Engineer: An aspartate stands out near the end of a largely nonpolar helix in our target, a JAB domain-containing protein from Sphingomonas. The target sequence, possibly a single domain, is: MRHQRAETPALLNGVEAARRFFAPSFPHGAEREKLVVAHVDSGARCIWTSQYDGQTDFVDLPIKTIIAEALRIGSSGIILAHNHPGGDTRPSRSDFAATRKLSLACDAIDLALLDHLILAGKKCASMRQMGYL

The starting minibinder, 76 residues long, is: MRERILRILRKLLRRVKNPEIARYIREALEAAERGEPADPAKAKLRTIGKGETPEEVREQALVAIVLFVLNLLEEQ

Modelled complex:
């Protein structure tokens, strides 16, 4: 367990709400990619967060860890966020492959993968809005 | 967590088309419902041959999820 956010339940019912929620986890000038996972209840309120540092490539997303946490916490859904230190919010091929693999695992266990956000500076891309989810 | 895992196992059992795999998942589910180790069924699931067709690959992924959630249940 790398990180747990304060327990004030934020309502993550849209891309802008999610963007505001994740922004503090991705301070300006980050040199490495970081993944933050928000677990939500059936009302889209955040009940838990997990942070996974030190990754320079998301080809090996910690899918088993994410799924295990979701089952233990009892979350209804998750929202992912990660950053691109280089300033480009476009998903890489590895981002797509990892997201699709996680999506299939979530579907198998009735966990909603609500979105995957990519943050780069002040920019944010939603893979769901782009049609990739 | 136990109840959610049992629901997942029932759903996965309905999604599997290979009758041999379905038999082993059902065996594992019945053991889990009785609160008993699912080790015999898990061992059988590990013996399933690895095919290369898209359907076989999808069912191998389902088996991997079944084994994973059974292990989580037994850790509790």

Analyst: All the structures and binding changes here come from computation, with nothing measured. The starting design has no reliably predicted position on the target.

Engineer: Take L62F, in the binder's fourth helix, where Leu62 has no contacts we can trust. What is the net effect on binding?

Analyst: A predicted net loss. The mutant has no reliable placement either, so contacts can't explain it. The starting design remains the running best.

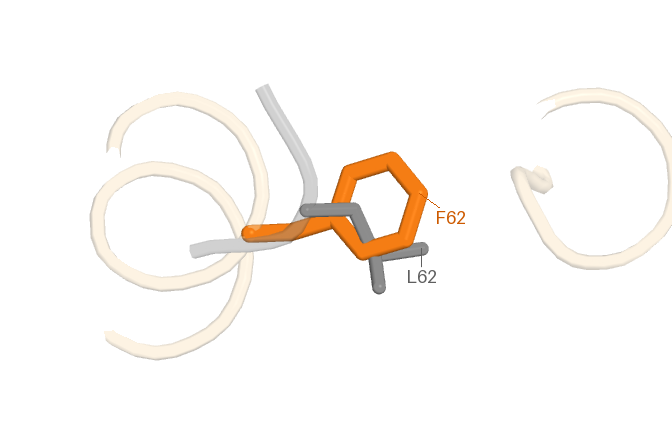
L62F, with no target residue near enough to draw; close-ups show the old side chain in gray, the new in orange and target residues in blue. Dashes in these pictures mark polar contacts in a single prediction; only those that persist from model to model count as bonds in the text.

Engineer: Lys11, in the first helix, also has no known partner. Is K11R stronger or weaker than the running best?

Analyst: Neither, it's predicted to be about on par. Arg11 forms salt bridges with the target's Asp107 and Asp110, leans on Asp110 and hydrogen-bonds to the Asp107 backbone. Lysine offers the same charge, which may explain the tie. Lys11 stays.

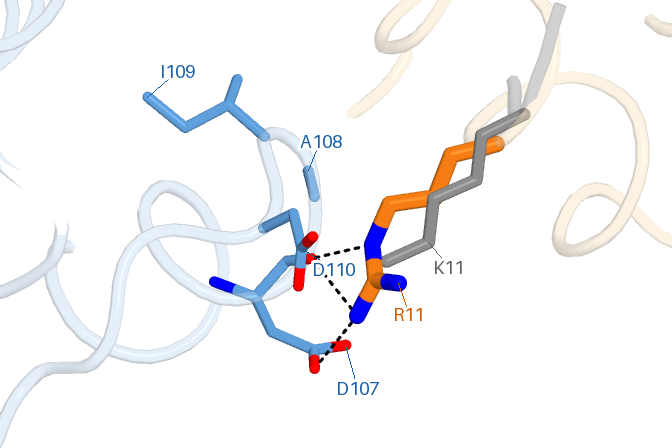
K11R beside target Asp107, Ala108, Ile109 and Asp110.

Engineer: M1I changes the binder's first residue and F68R its fourth helix, both without established contacts. Does the double mutant hold on more tightly?

Analyst: Seemingly not; its predicted grip loosens. Its placement stays uncertain, and neither substitution can be singled out. Both are dropped.

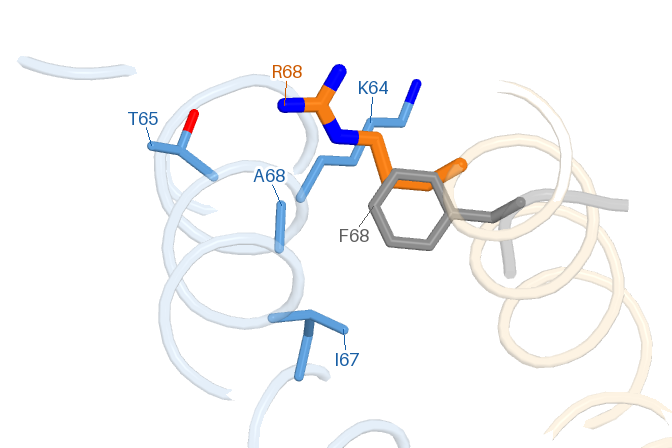
F68R near target Lys64, Thr65, Ile67 and Ala68.

Engineer: Does L12Q improve affinity? Leu12 is in the first helix, again with no dependable contacts.

Analyst: Yes, predicted affinity improves. Gln12 rests against the target's Ala108 and hydrogen-bonds to its backbone. Backbone carbonyls near a helix end often have room for a donor, which glutamine supplies and leucine cannot, so this may anchor the binder. The mutant becomes the running best.

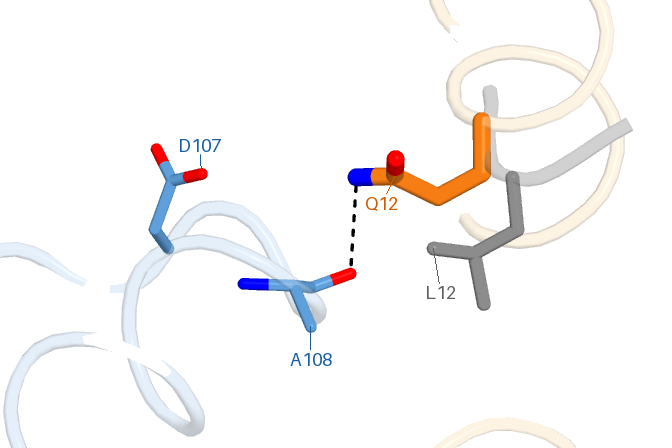
L12Q with target Asp107 and Ala108.

Engineer: In that design, first-helix Arg15 forms a salt bridge with the target's Asp107. Any binding penalty from R15K?

Analyst: None predicted, and no bonus either. Lys15 only grazes Asp107, so the bridge seems to add little. Arg15 stays.

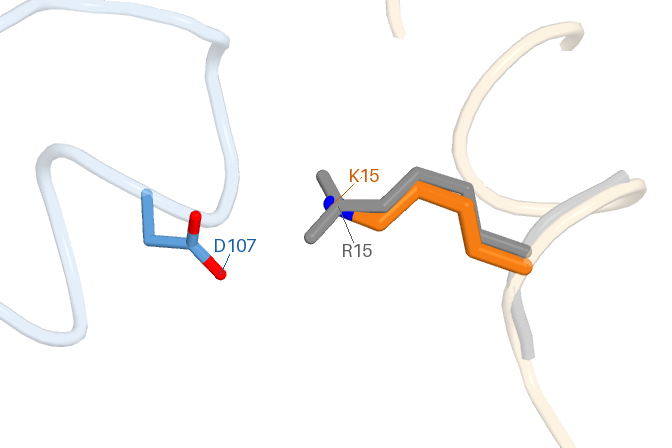
R15K near target Asp107.

Engineer: The binder's Phe68 lies against the target's Lys64, Ile67 and Ala68. Is F68A a stronger binder?

Analyst: No, it's predicted to be weaker. Alanine still meets Lys64 and Ile67 but misses the target's Ala68. The binder's Val57, Gln60 and Ala61 pick up Lys101, while its Met1 loses Leu71 and its Arg4 loses Ala70 and Gly74. Removing the ring probably lets the binder tilt, so Phe68 is kept.

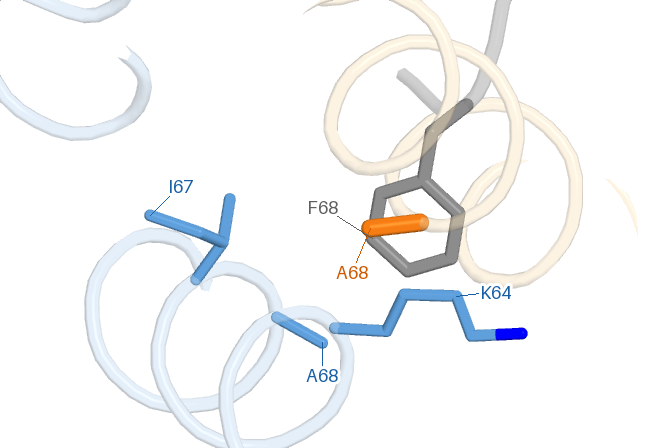
F68A with target Lys64, Ile67 and Ala68.

Engineer: Arg58, in the fourth helix, rests on the target's Leu104. What is the net effect of R58N?

Analyst: A net loss in computed binding, and the mutant has no trustworthy placement. Asparagine is short, uncharged and poorly suited to helices, any of which could contribute. Arg58 stays.

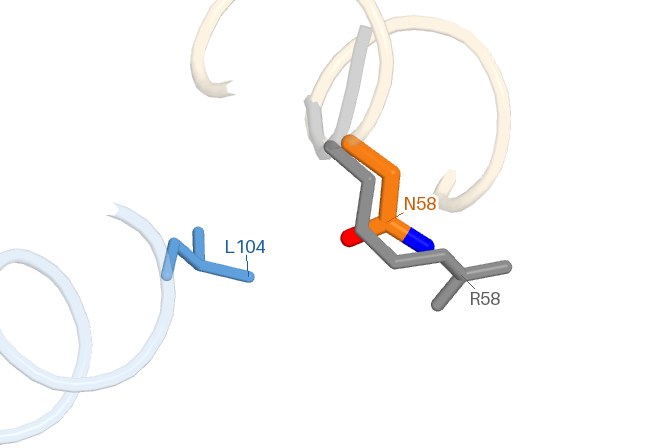
R58N, overlaid on the earlier design's pose, near target Leu104.

Engineer: First-helix Arg4 hydrogen-bonds to the backbones of the target's Ala70 and Ser75, and touches Leu71 and Gly74. Is R4L stronger or weaker?

Analyst: Much weaker in the prediction, with no dependable binding position left. Leucine's side chain cannot donate hydrogen bonds, so it probably forfeits an anchor where the target's helix runs into a loop. Arg4 stays.

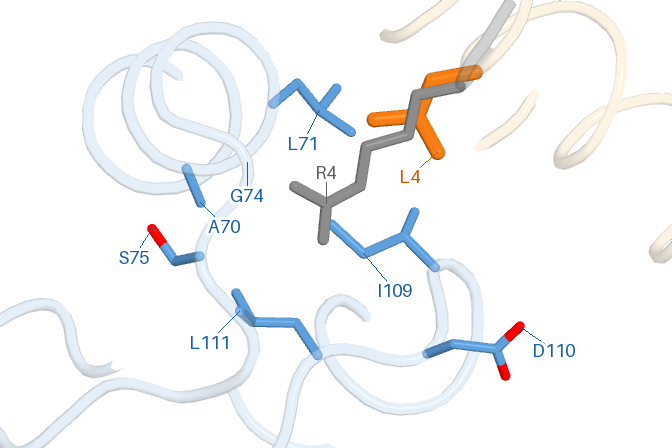
R4L among target Ala70, Leu71, Gly74, Ser75, Ile109, Asp110 and Leu111.

Engineer: With Gln12 in place, the binder's Leu62 just brushes the target's Ala108. Does L62F hold on more tightly in this setting?

Analyst: Seemingly yes, by a large predicted margin. Phe62 settles onto Ala108, whose small side chain leaves room for a ring. The binder's Met1 gains Arg72 and its Ile5 gains Leu71, though Arg4 loses its Ala70 bond. The same substitution fared worse in the starting design, so the ring may help only once Gln12 positions the binder. This is the new running best.

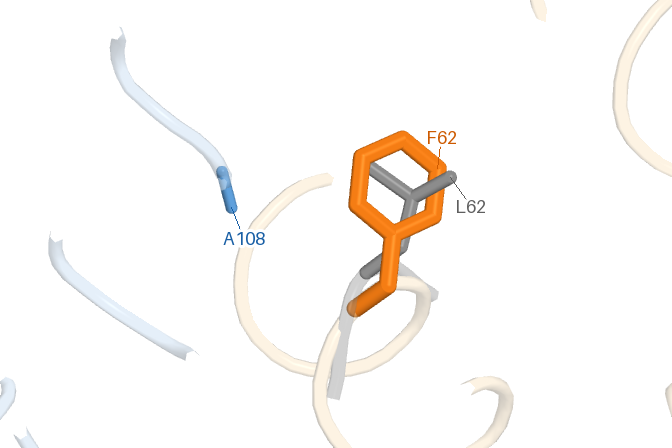
L62F with target Ala108.

Engineer: In the fourth helix, Ala61 touches the target's Leu104, and Val69 skims Leu71 and Ile109. Do A61F and V69I together improve affinity?

Analyst: Yes, modelled affinity improves. Phe61 spreads across Lys101, Leu104 and Ala105, and Ile69 nestles against Ile109. The binder's Arg4 regains its Ala70 bond and its Ile65 meets Ile67, while Ile5 slips off Leu71. Fuller nonpolar coverage is the likely reason, though the credit can't be divided. Both join the running best.

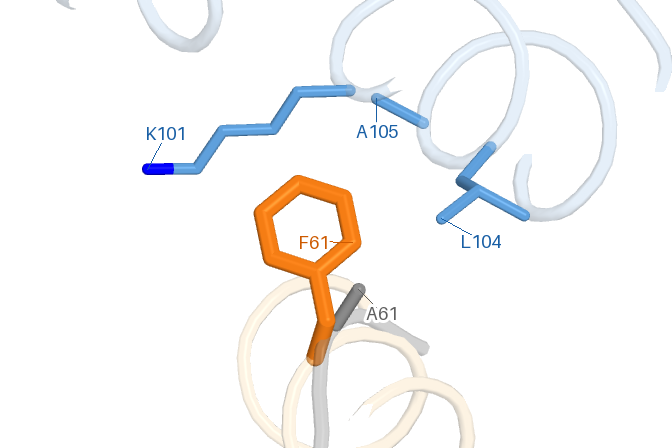
A61F with target Lys101, Leu104 and Ala105.

Engineer: The binder's first-helix Ile8 sits against Ile109, and its Phe68 covers Lys64, Ile67 and Ala68. Any penalty from I8V with F68W?

Analyst: Yes, a large predicted penalty. Both new residues keep the old partners. Elsewhere the binder's Ile5 reaches Leu71, and its Arg58 nears the target's similarly charged Arg100. Repulsion, a looser valine or an oversized tryptophan could contribute, but the contacts don't settle it. Neither is kept.

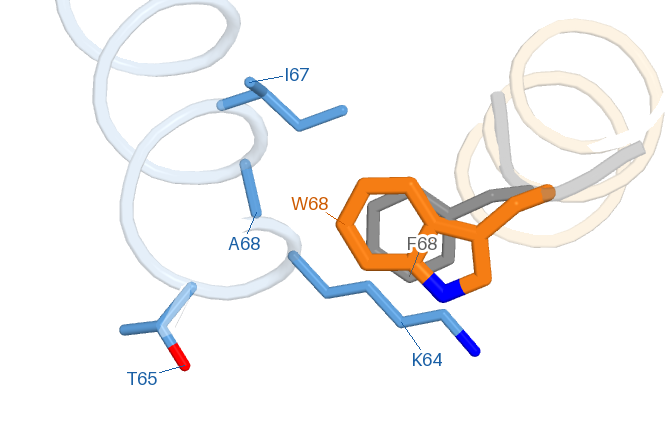
F68W with target Lys64, Thr65, Ile67 and Ala68.

Engineer: Ile5, in the first helix, makes only glancing contact with the target's Leu71. Is I5F a stronger binder?

Analyst: No, it's predicted to be far weaker, and its placement becomes unreliable. Perhaps the ring crowds the interface or the binder's own core; slight contact needn't mean spare room. Ile5 stays.

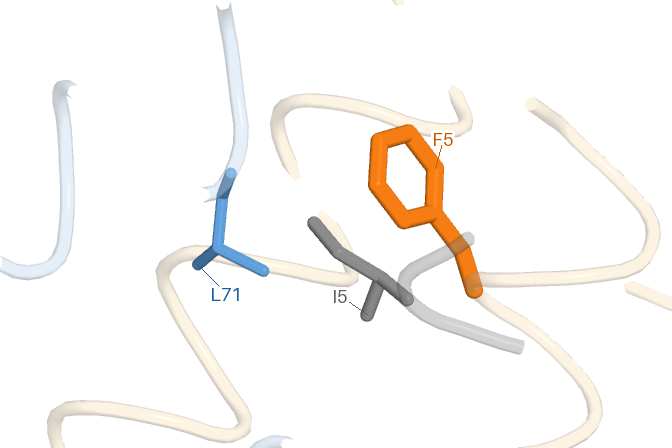
I5F near target Leu71.

Engineer: Now pair I8V with L72F. Ile8 contacts the target's Ile109, and fourth-helix Leu72 contacts its Ala68. What is the net effect?

Analyst: A large predicted loss. Val8 touches Ile109 and Asp110, Phe72 spans Ala68, Leu71 and Arg72, and Ile5 gains Leu71. But the binder's Arg4 loses Leu71 and its backbone bonds to Ala70 and Ser75, which may outweigh the added packing. I8V appears in both of these double mutants, so it is suspect, but it is never tested alone. Both substitutions are dropped.

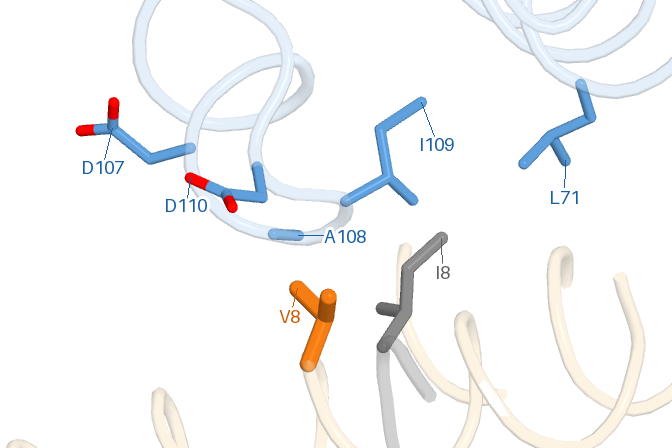
I8V with target Leu71, Asp107, Ala108, Ile109 and Asp110.

Engineer: The binder's Phe62 lies on the target's Ala108. Is F62I stronger or weaker?

Analyst: Far weaker, as modelled. Ile62 keeps no lasting contact with the target. The binder's Gln12 loses its packing against Ala108 and a backbone bond to Asp107, while Arg4 trades its Ala70 bond for one to the Asp110 backbone. Like leucine, isoleucine seems to lack the ring's reach. Phe62 stays.

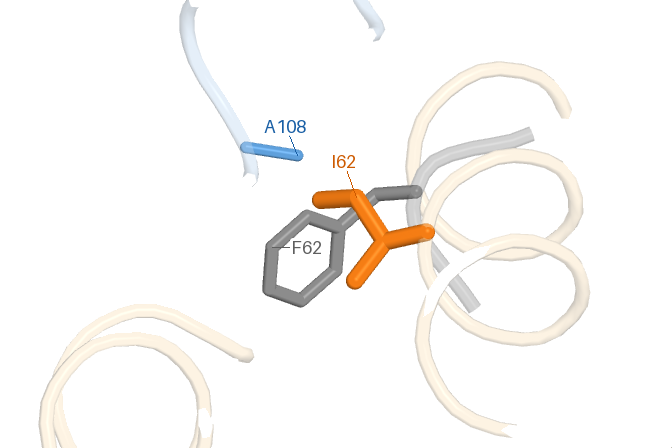
F62I near target Ala108.

Engineer: The binder's Arg15 still pairs with the target's Asp107. Does R15K tighten the hold of the present running best?

Analyst: Seemingly not; its predicted grip stays similar. Lys15 has no persistent target contact, which again suggests this salt bridge is dispensable. Arg15 remains.

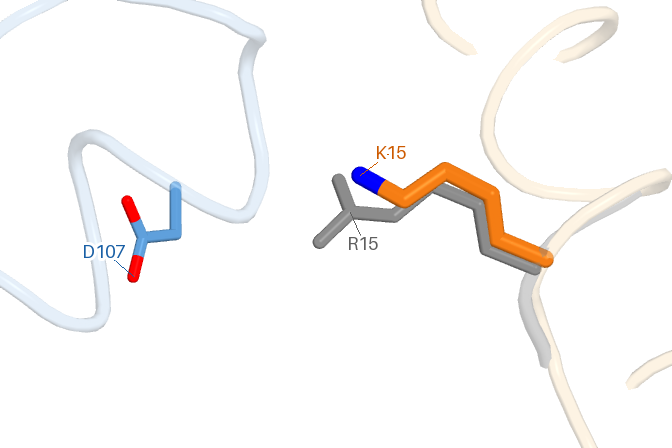
R15K and target Asp107.

Engineer: The binder's Ile69 sits against the target's Ile109. Does I69W improve affinity?

Analyst: No, predicted affinity drops sharply, and no convincing placement emerges. A spot that accepts valine or isoleucine is probably too tight for tryptophan. Ile69 stays.

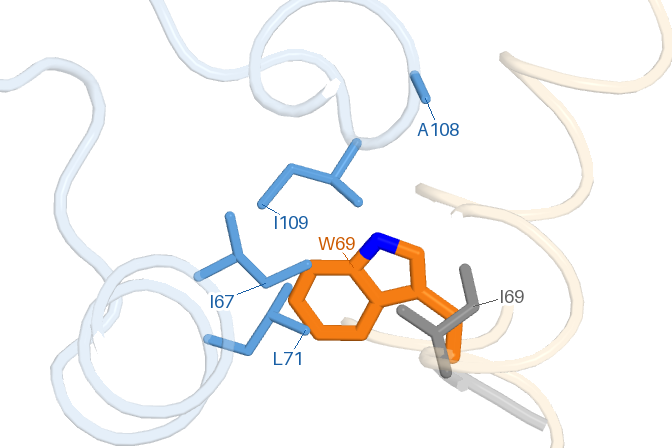
I69W, overlaid on the earlier design's pose, among target Ile67, Leu71, Ala108 and Ile109.

Engineer: The binder's Arg58 still rests on the target's Leu104. Any penalty from R58K?

Analyst: None expected, and no bonus either. Lys58 gives up Leu104 and lies near the target's positive Arg100, at no evident cost. So the earlier loss with asparagine may reflect length, charge or helix stability more than that contact. Arg58 is retained.

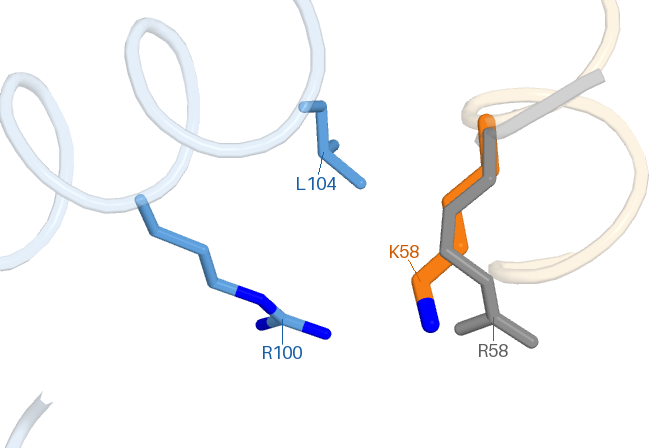
R58K with target Arg100 and Leu104.

Engineer: The binder's Phe61 covers the target's Lys101, Leu104 and Ala105. Is F61N a stronger binder?

Analyst: No, it's predicted to be much weaker. Asn61 forms no stable target contact. A small polar group presumably can't cover the leucine, the alanine and the lysine's hydrocarbon stem. That supports keeping Phe61, though it doesn't measure the ring's advantage over alanine.

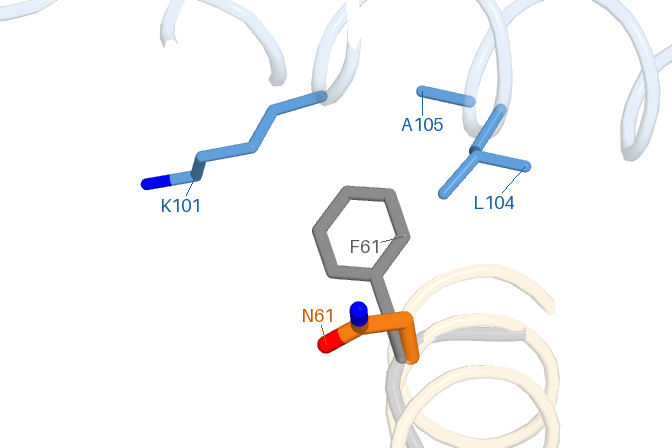
F61N near target Lys101, Leu104 and Ala105.

Engineer: Which design comes out best overall?

Analyst: The one carrying L12Q, A61F, L62F and V69I. It is predicted to bind far better than the start, with a confidently modelled interface. Its sequence is: MRERILRILRKQLRRVKNPEIARYIREALEAAERGEPADPAKAKLRTIGKGETPEEVREQFFVAIVLFILNLLEEQ

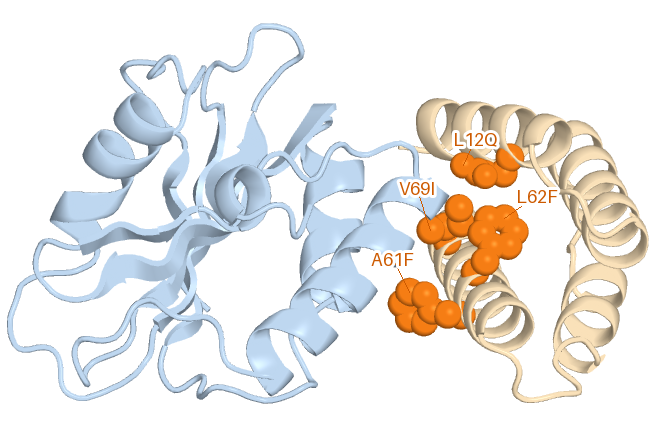
The final complex, with the target in pale blue, the binder in pale orange and side chains that differ from the start as orange spheres.

Engineer: So what does this target want from a binder?

Analyst: The predictions favor nonpolar coverage of two target helices, held by hydrogen bonds to the backbone near their ends. On the binder's first helix, that means Arg4 bonding to Ala70 and Ser75, and Gln12 bonding to Asp107 and Ala108, with Ile8 between them against Ile109. Lys11 and Arg15 pair with Asp110 and Asp107, but they, like position 58, tolerate either lysine or arginine.

On the fourth helix, the predictions favor phenylalanine at 61 over Lys101, Leu104 and Ala105, at 62 over Ala108, and at 68 over Lys64, Ile67 and Ala68. Medium aliphatic side chains fill in: Ile65 between the target helices, Ile69 against Ile109 and Leu72 against Ala68.

They argue against shrinking those rings, removing the hydrogen-bond donor at 4, placing asparagine at 58 or 61, and forcing bulky aromatics into 5 or 69. Valine at 8 also fares badly with either Trp68 or Phe72, though the blame there remains unresolved.